Scientist: The target is a GAF domain-containing protein from Alphaproteobacteria. Where does our 76-residue minibinder sit?

Target: MIYDQLHAACAALGTRLFTVTVQDLTLDVARRAYTSHPMEYPVSGTKPLTRDGWYDHCITGQQTFVANTTPEFAKYFFDHALISSLGLGSCINIPLVENGAVLGTVNLLAEEHHFTPEKLAAYEALVAQHHTALAAEMAKG

Starting binder: LKEIIKRFKEALKEAEKAKERVKKRYGSDKEYDISFKPIRGPKGILFLRPYIVNAETGEDIEEVNAYLEITPEELQ

Predicted structure:
């Protein structure tokens, strides 16, 4: 299972919470397709997408969103209190782009300041290395 | 206690908005319900997250963008 492989590789680099979300552009929702923390972040139902600065950067702009402190992600992440309660203080969302559109995002959370430029390059390389398998799996819905 | 009830009413208000969106998206001929699901945090913080569910099957349809957060002090 590609999500399990990517999760293990990201965990080896220090990722503490790993999820994958898949976009449904018809309904403008996101669905969590994989989670390392099923109690806190279950694979259940959809979330509506908010057209905010995160969306403009990650979905429209197709660029990795990076927040290395809680104040940075609290602007967009309604669940920031839950994130902090787990001892997490940084987040990235790496968009997987296929045919000019974002199919989904790979979401990594870790301790404050974890996502240095070196770590970002390593995580983006992992996602790129698995692009075809990720795209195929995300397309299943 | 009054503050918790206020936060619960706020979370419920957001959940009711989400239920209306779900009805618009999937049809109002189905019965939908609001289910608050608990998440126990590591520091003793209790989070209650509302979900819109299919009332007949219990299947989760939408995760609502709202939390009821209760601290250990507030639970005492």
């Amino acid at each position: 299972m590609i999500y399990d492989q990517l999760h293990a590789a990201c965990a080896a680099l220090g990722t503490r919470l790993f999820t994958v979300t898949v976009q449904d552009l018809t309904l403008d929702v996101a669905r969590r397709a994989y989670t390392s923390h099923p109690m806190e972040y279950p694979v259940s139902g959809t979330k509506p997408l908010t057209r905010d600065g995160w969306y403009d950067h990650c979905i429209t702009g197709q660029q990795t969103f990076v927040a290395n402190t809680t104040p940075e992600f609290a602007k967009y992440f309604f669940d920031h209190a839950l994130i902090s309660s787990l001892g997490l203080g940084s987040c990235i969302n790496i968009p997987l782009v296929e045919n000019g559109a974002v199919l989904g995002t790979v979401n990594l959370l870790a301790e404050e300041h974890h996502f240095t430029p070196e770590k970002l390059a390593a995580y983006e390389a992992l996602v790129a290395q698995h692009h075809t398998a990720l795209a195929a799996e995300m397309a299943k819905g | 206690l009054k503050e918790i009830i206020k936060r619960f009413k706020e979370a419920l208000k957001e959940a009711e908005k989400a239920k209306e969106r779900v009805k618009k998206r999937y049809g109002s001929d189905k019965e939908y319900d609001i289910s608050f699901k608990p998440i126990r945090g590591p520091k003793g913080i209790l989070f209650l997250r509302p979900y819109i569910v299919n009332a007949e099957t219990g299947e989760d349809i939408e995760e609502v963008n709202a939390y009821l957060e209760i601290t250990p002090e507030e639970l005492q």

Colleague: Along a target loop that includes S44, T46 and P48, and against a patch formed by F78 and the helical A81, L82 and S85. Target L27, V29, R32 and E40 also line the site. All structures and binding outcomes here are computed predictions, not measurements.

Scientist: The first mutant has Y26M and P42N. Binder Y26 grazes target L27, and binder P42 rests on target S85 and L86.

Colleague: Predicted affinity is essentially unchanged, so the start remains the running best. M26 has no lasting contact, while N42 keeps the proline's partners and adds hydrogen bonds to the backbone of target S85. Exposed hydrogen bonds may gain little over those to water.

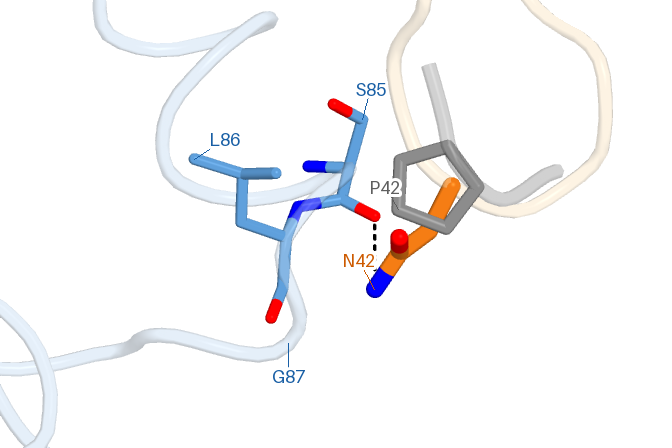
P42N near target S85, L86 and G87, with the old side chain gray, the new orange and target residues blue. Only one of the repeated predictions is pictured each time, with dashes for its possible hydrogen bonds; the description keeps to bonds found in a majority of the models.

Scientist: What about G41I with Y51W? Binder G41 has no lasting contact, and Y51 skims target P42 and S44.

Colleague: Predicted affinity is much higher, making this the running best. I41 settles against target L82 and S85, and W51 against target P42 and S44, although binder P42 loses its contacts. Both larger side chains probably bury more surface, but their contributions can't be separated.

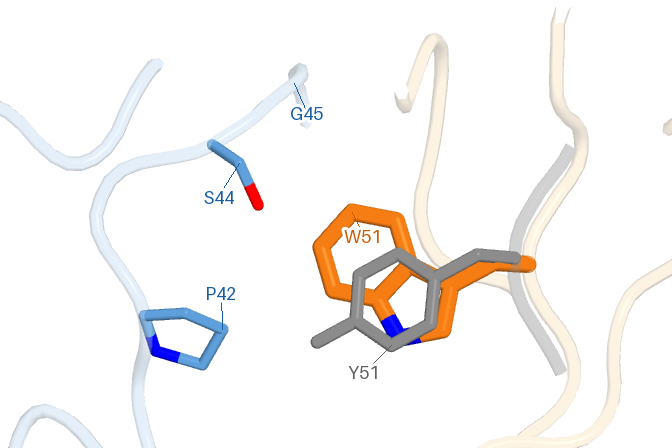
Y51W beside target P42, S44 and G45.

Scientist: Next, I45L and E63R. Binder I45 brushes target S85. Binder E63 forms a salt bridge with target R32, pairs backbones with T46 and leans on K47.

Colleague: That gives lower predicted affinity. L45 still only brushes S85. R63 keeps the backbone pairing and adds hydrogen bonds, but puts positive charge beside target R32, probably turning attraction into repulsion.

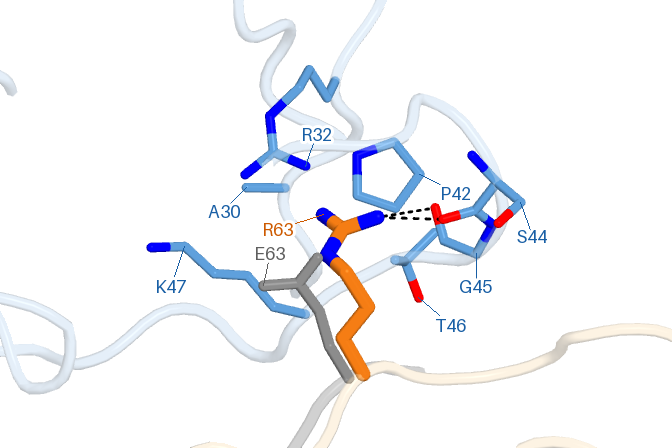
E63R among target residues including R32, T46 and K47.

Scientist: And I41F with E69A? Binder I41 lies against target L82 and S85, while E69 grazes target A81.

Colleague: Predicted affinity is lower. Neither new residue holds a contact, though binder R40 gains a salt bridge to target E40. The rigid ring may not fit where isoleucine does.

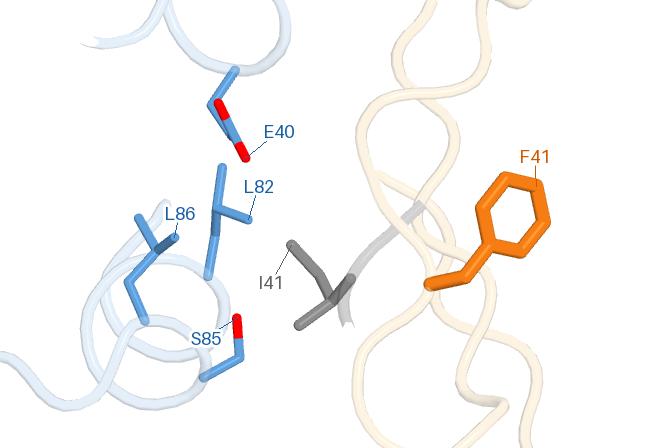
I41F near target E40, L82, S85 and L86.

Scientist: V22A and S35K change a helix residue and a strand residue, neither in lasting contact with the target.

Colleague: This mutant has higher predicted affinity and becomes the running best. Neither new residue engages the target, but binder Y26 gains a hydrogen bond to target T46, while binder I41 leaves target L82. The effect looks indirect, perhaps through how the binder's helix sits.

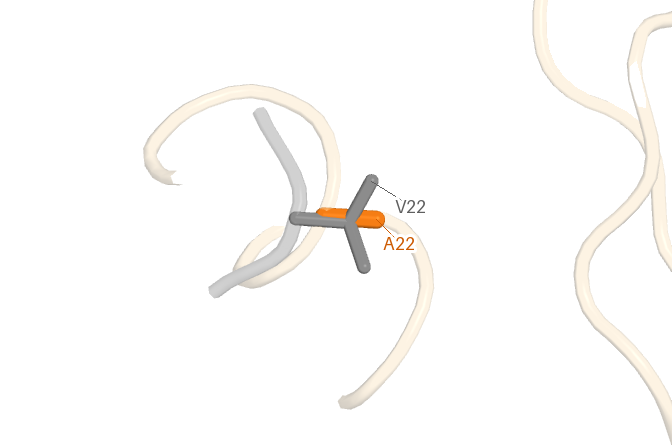
V22A, with no target residue close enough to draw.

Scientist: Now E62N alone. Binder E62 hydrogen-bonds to target T46 and rests on P48.

Colleague: Predicted affinity is far lower. N62 still bonds to T46 but loses P48. Glutamate's length, its charge or both seem to matter.

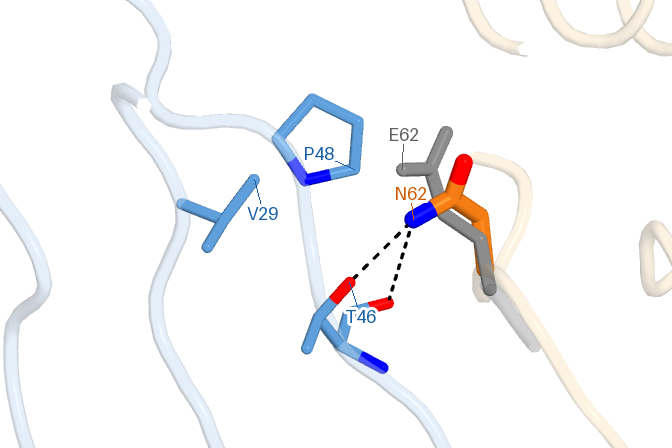
E62N with target V29, T46 and P48.

Scientist: How about R25F and W51S? Binder R25 bonds to the backbone of target L27 and lies along L27 and V29. Binder W51 covers target P42 and S44.

Colleague: Much lower predicted affinity. F25 only grazes L27, S51 holds no contact, and binder E62 loses its bond to target T46. Phenylalanine can't donate arginine's hydrogen bond and serine can't cover tryptophan's area, so either could be responsible.

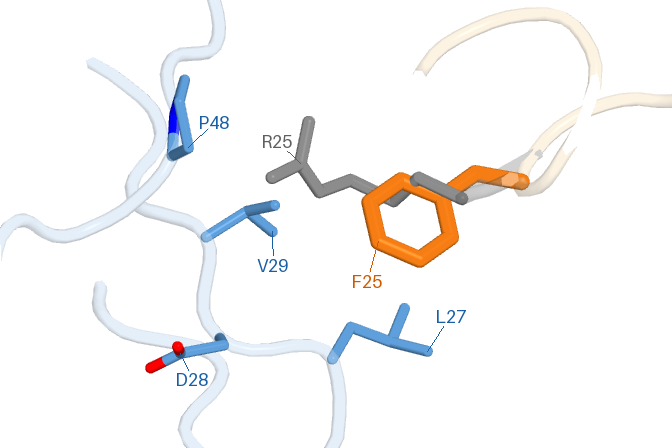
R25F with target L27, D28, V29 and P48.

Scientist: Then E63L with E69K, replacing the binder's salt bridge partner for target R32 and its light contact with target A81.

Colleague: Predicted affinity comes out lower. L63 keeps target T46 and K47, and K69 skims target S85. The salt bridge is gone, as is binder E62's bond to T46. Since leucine is neutral, losing the attraction may be costly even without repulsion.

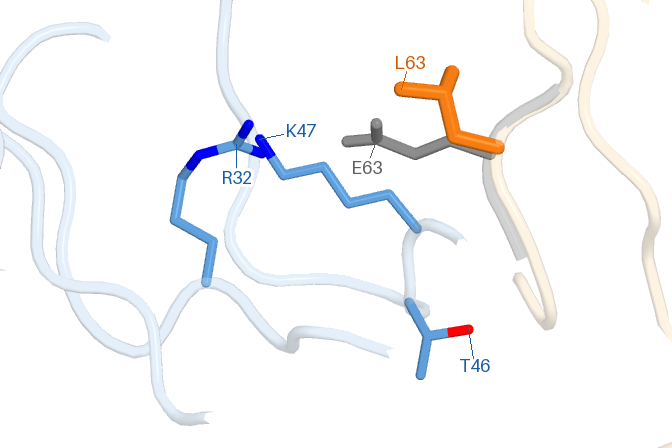
E63L beside target R32, T46 and K47.

Scientist: What of R25L and A66M? Binder R25 holds target L27 and V29, and A66 brushes target F78.

Colleague: The predicted affinity is far lower. L25 touches L27 but loses V29 and the backbone hydrogen bond, while M66 still only brushes F78. Alongside the phenylalanine mutant, this suggests that nonpolar bulk can't replace arginine's reach and polar tip.

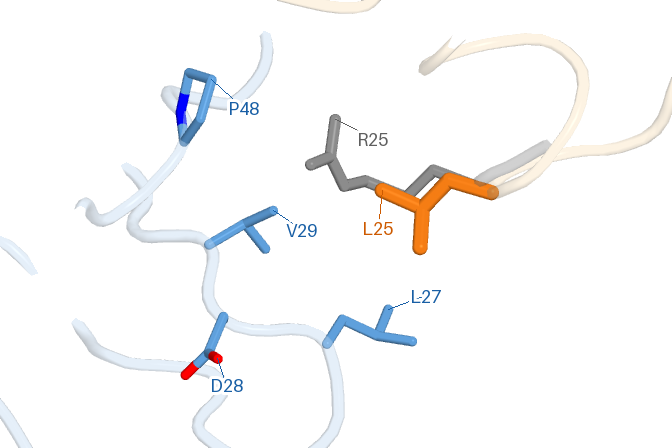
R25L near target L27, D28, V29 and P48.

Scientist: Consider I39V and R49N. Binder I39 contacts target E40 and L82, and binder R49 lies against target F78.

Colleague: For that pair, predicted affinity is lower. V39 keeps only E40, and N49 loses F78, although binder I41 picks up target L82 and L86. Both shorter side chains probably fall short of the hydrophobic patch.

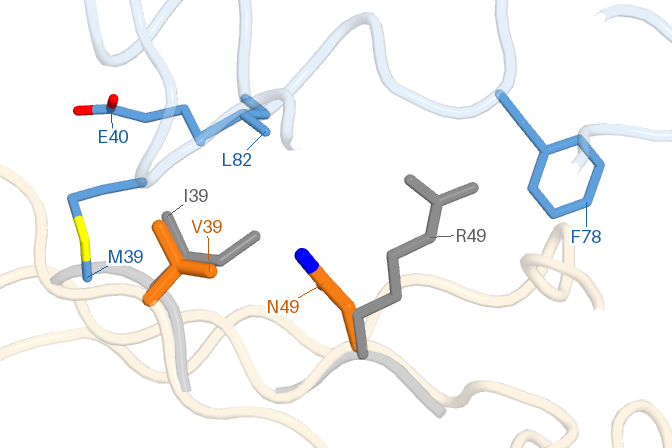
I39V and R49N with target M39, E40, F78 and L82.

Scientist: And F47I with I61V? Binder F47 spans target A81, L82 and S85, while binder I61 bonds to target T46 through its backbone.

Colleague: Predicted affinity is much lower. V61 keeps those bonds, but I47 reaches only L82, and binder Y67 loses L82. The missing ring is the likelier cause, though neither substitution is isolated.

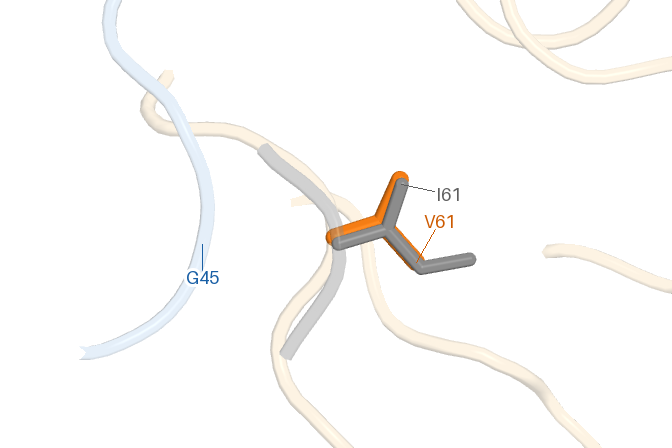
I61V beside target G45.

Scientist: V64W comes alone. Binder V64, in a loop, grazes target F78.

Colleague: It yields far lower predicted affinity. W64 finds no lasting contact, and binder E62 loses its bond to target T46. The bulk may disturb the neighboring strand.

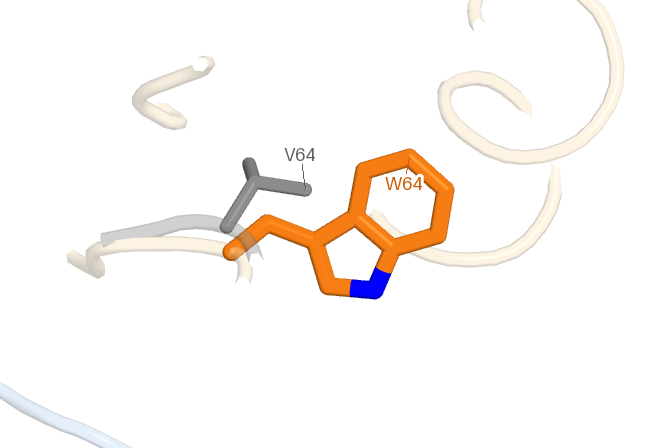
V64W, with no target residue near enough to show.

Scientist: What about E63G, at the binder position that holds target R32, T46 and K47?

Colleague: Predicted affinity is far lower, and the binder shifts. G63 loses both salt bridge and backbone pairing, and binder R25 leaves target L27 and V29. Glycine's flexibility probably loosens the strand, on top of the lost charge.

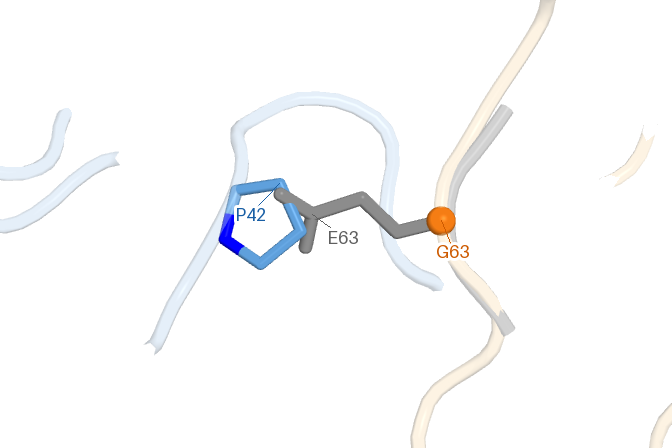
E63G near target P42, with the old binder laid onto the new pose.

Scientist: Next come A11V and Y67F. Binder A11 has no lasting contact, and Y67 rests on target F78, D79 and L82.

Colleague: Predicted affinity is higher, and this is the new running best. F67 keeps those partners, V11 stays off the interface, and binder N65 gains a bond to the backbone of target P48. The hydroxyl seems dispensable, though valine could also contribute from within the helix.

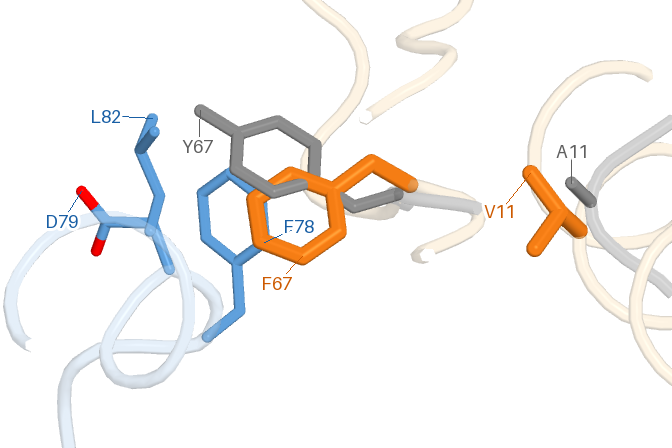
Y67F and A11V, with target F78, D79 and L82.

Scientist: And I39N with D60Y? Binder I39 touches target E40 and L82, while D60 sits against target S44 and hydrogen-bonds to it.

Colleague: Here predicted affinity is much lower. Both new residues make only glancing contact, and binder N65 loses its bond to target P48. Asparagine probably suits L82 poorly, and tyrosine doesn't reproduce aspartate's short polar link.

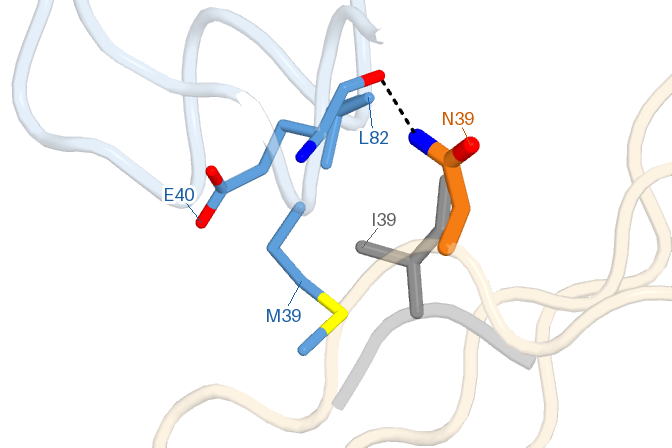
I39N near target M39, E40 and L82.

Scientist: Now F67L alone, where the binder's ring meets target F78, D79 and L82.

Colleague: The mutant has higher predicted affinity and takes over as the running best. L67 keeps F78 and D79 but loses L82, so the contacts don't explain the gain. Evidently an aromatic ring isn't required.

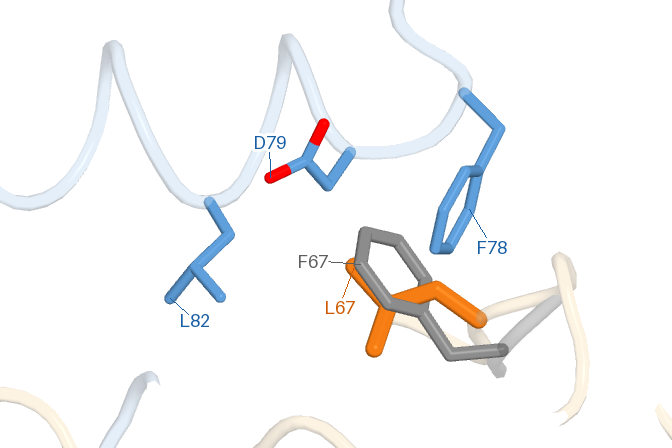
F67L with target F78, D79 and L82.

Scientist: What about I45D and E62D? Binder I45 skims target S85, and E62 holds target T46 and P48.

Colleague: Far lower predicted affinity. Both positions keep their contacts, but binder R49 loses target F78 and binder I61 loses a bond to target T46. The shorter acid may tug its strand out of place, or charge at binder position 45 may destabilize the fold.

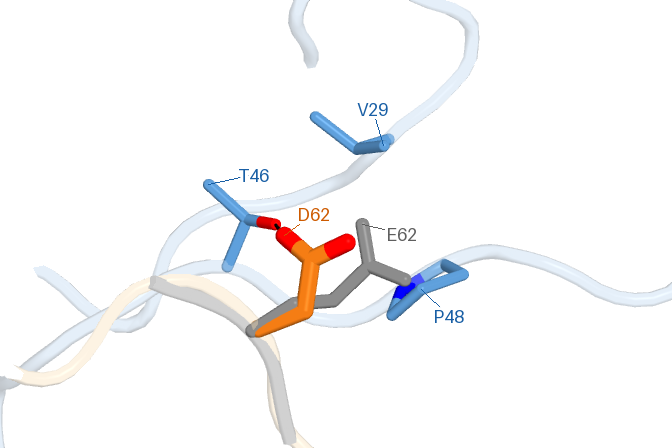
E62D beside target V29, T46 and P48.

Scientist: Then R49K and E63N. Binder R49 lies on target F78, near the like charge of R32, and binder E63 holds target R32, T46 and K47.

Colleague: Predicted affinity is much lower. K49 has no lasting contact, N63 loses the salt bridge and backbone pairing, and binder R25 and Y26 lose their hydrogen bonds. Every mutant replacing E63 fares worse, most severely when that pairing also goes.

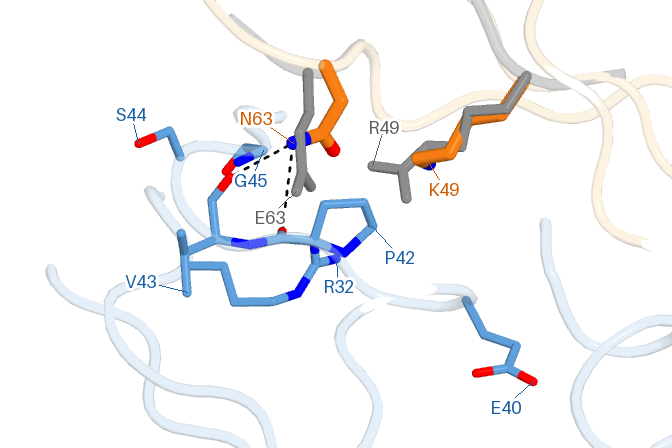
E63N and R49K near target R32, E40 and S44, with the old binder laid onto the new pose.

Scientist: Which design is best overall?

Colleague: The one carrying A11V, V22A, S35K, G41I, Y51W and Y67L. Its modelled interface is confident, and its predicted affinity is much higher than the start's.

Final binder: LKEIIKRFKEVLKEAEKAKERAKKRYGSDKEYDIKFKPIRIPKGILFLRPWIVNAETGEDIEEVNALLEITPEELQ

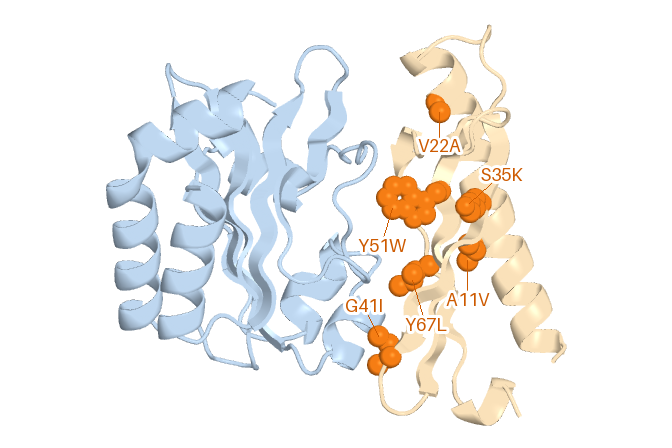
The final complex, with the target pale blue, the binder pale orange and side chains that differ from the start as orange spheres.

Scientist: So what does this target want?

Colleague: The predictions favor a binder strand pairing with target T46 through positions 61 and 63, with glutamate at 62 against target P48 and at 63 opposite target R32. They favor binder R25 reaching target L27 and V29, and W51 and D60 meeting target S44. Around target F78 and the adjacent helix, they favor binder I39, I41, F47, R49 and L67. Many of these preferences come from paired substitutions, so individual credit is uncertain.

They argue against removing the binder's negative charge at 63, shortening 62, putting nonpolar residues at 25, shrinking 39, 47 or 51, and adding large rings at 41, 60 or 64.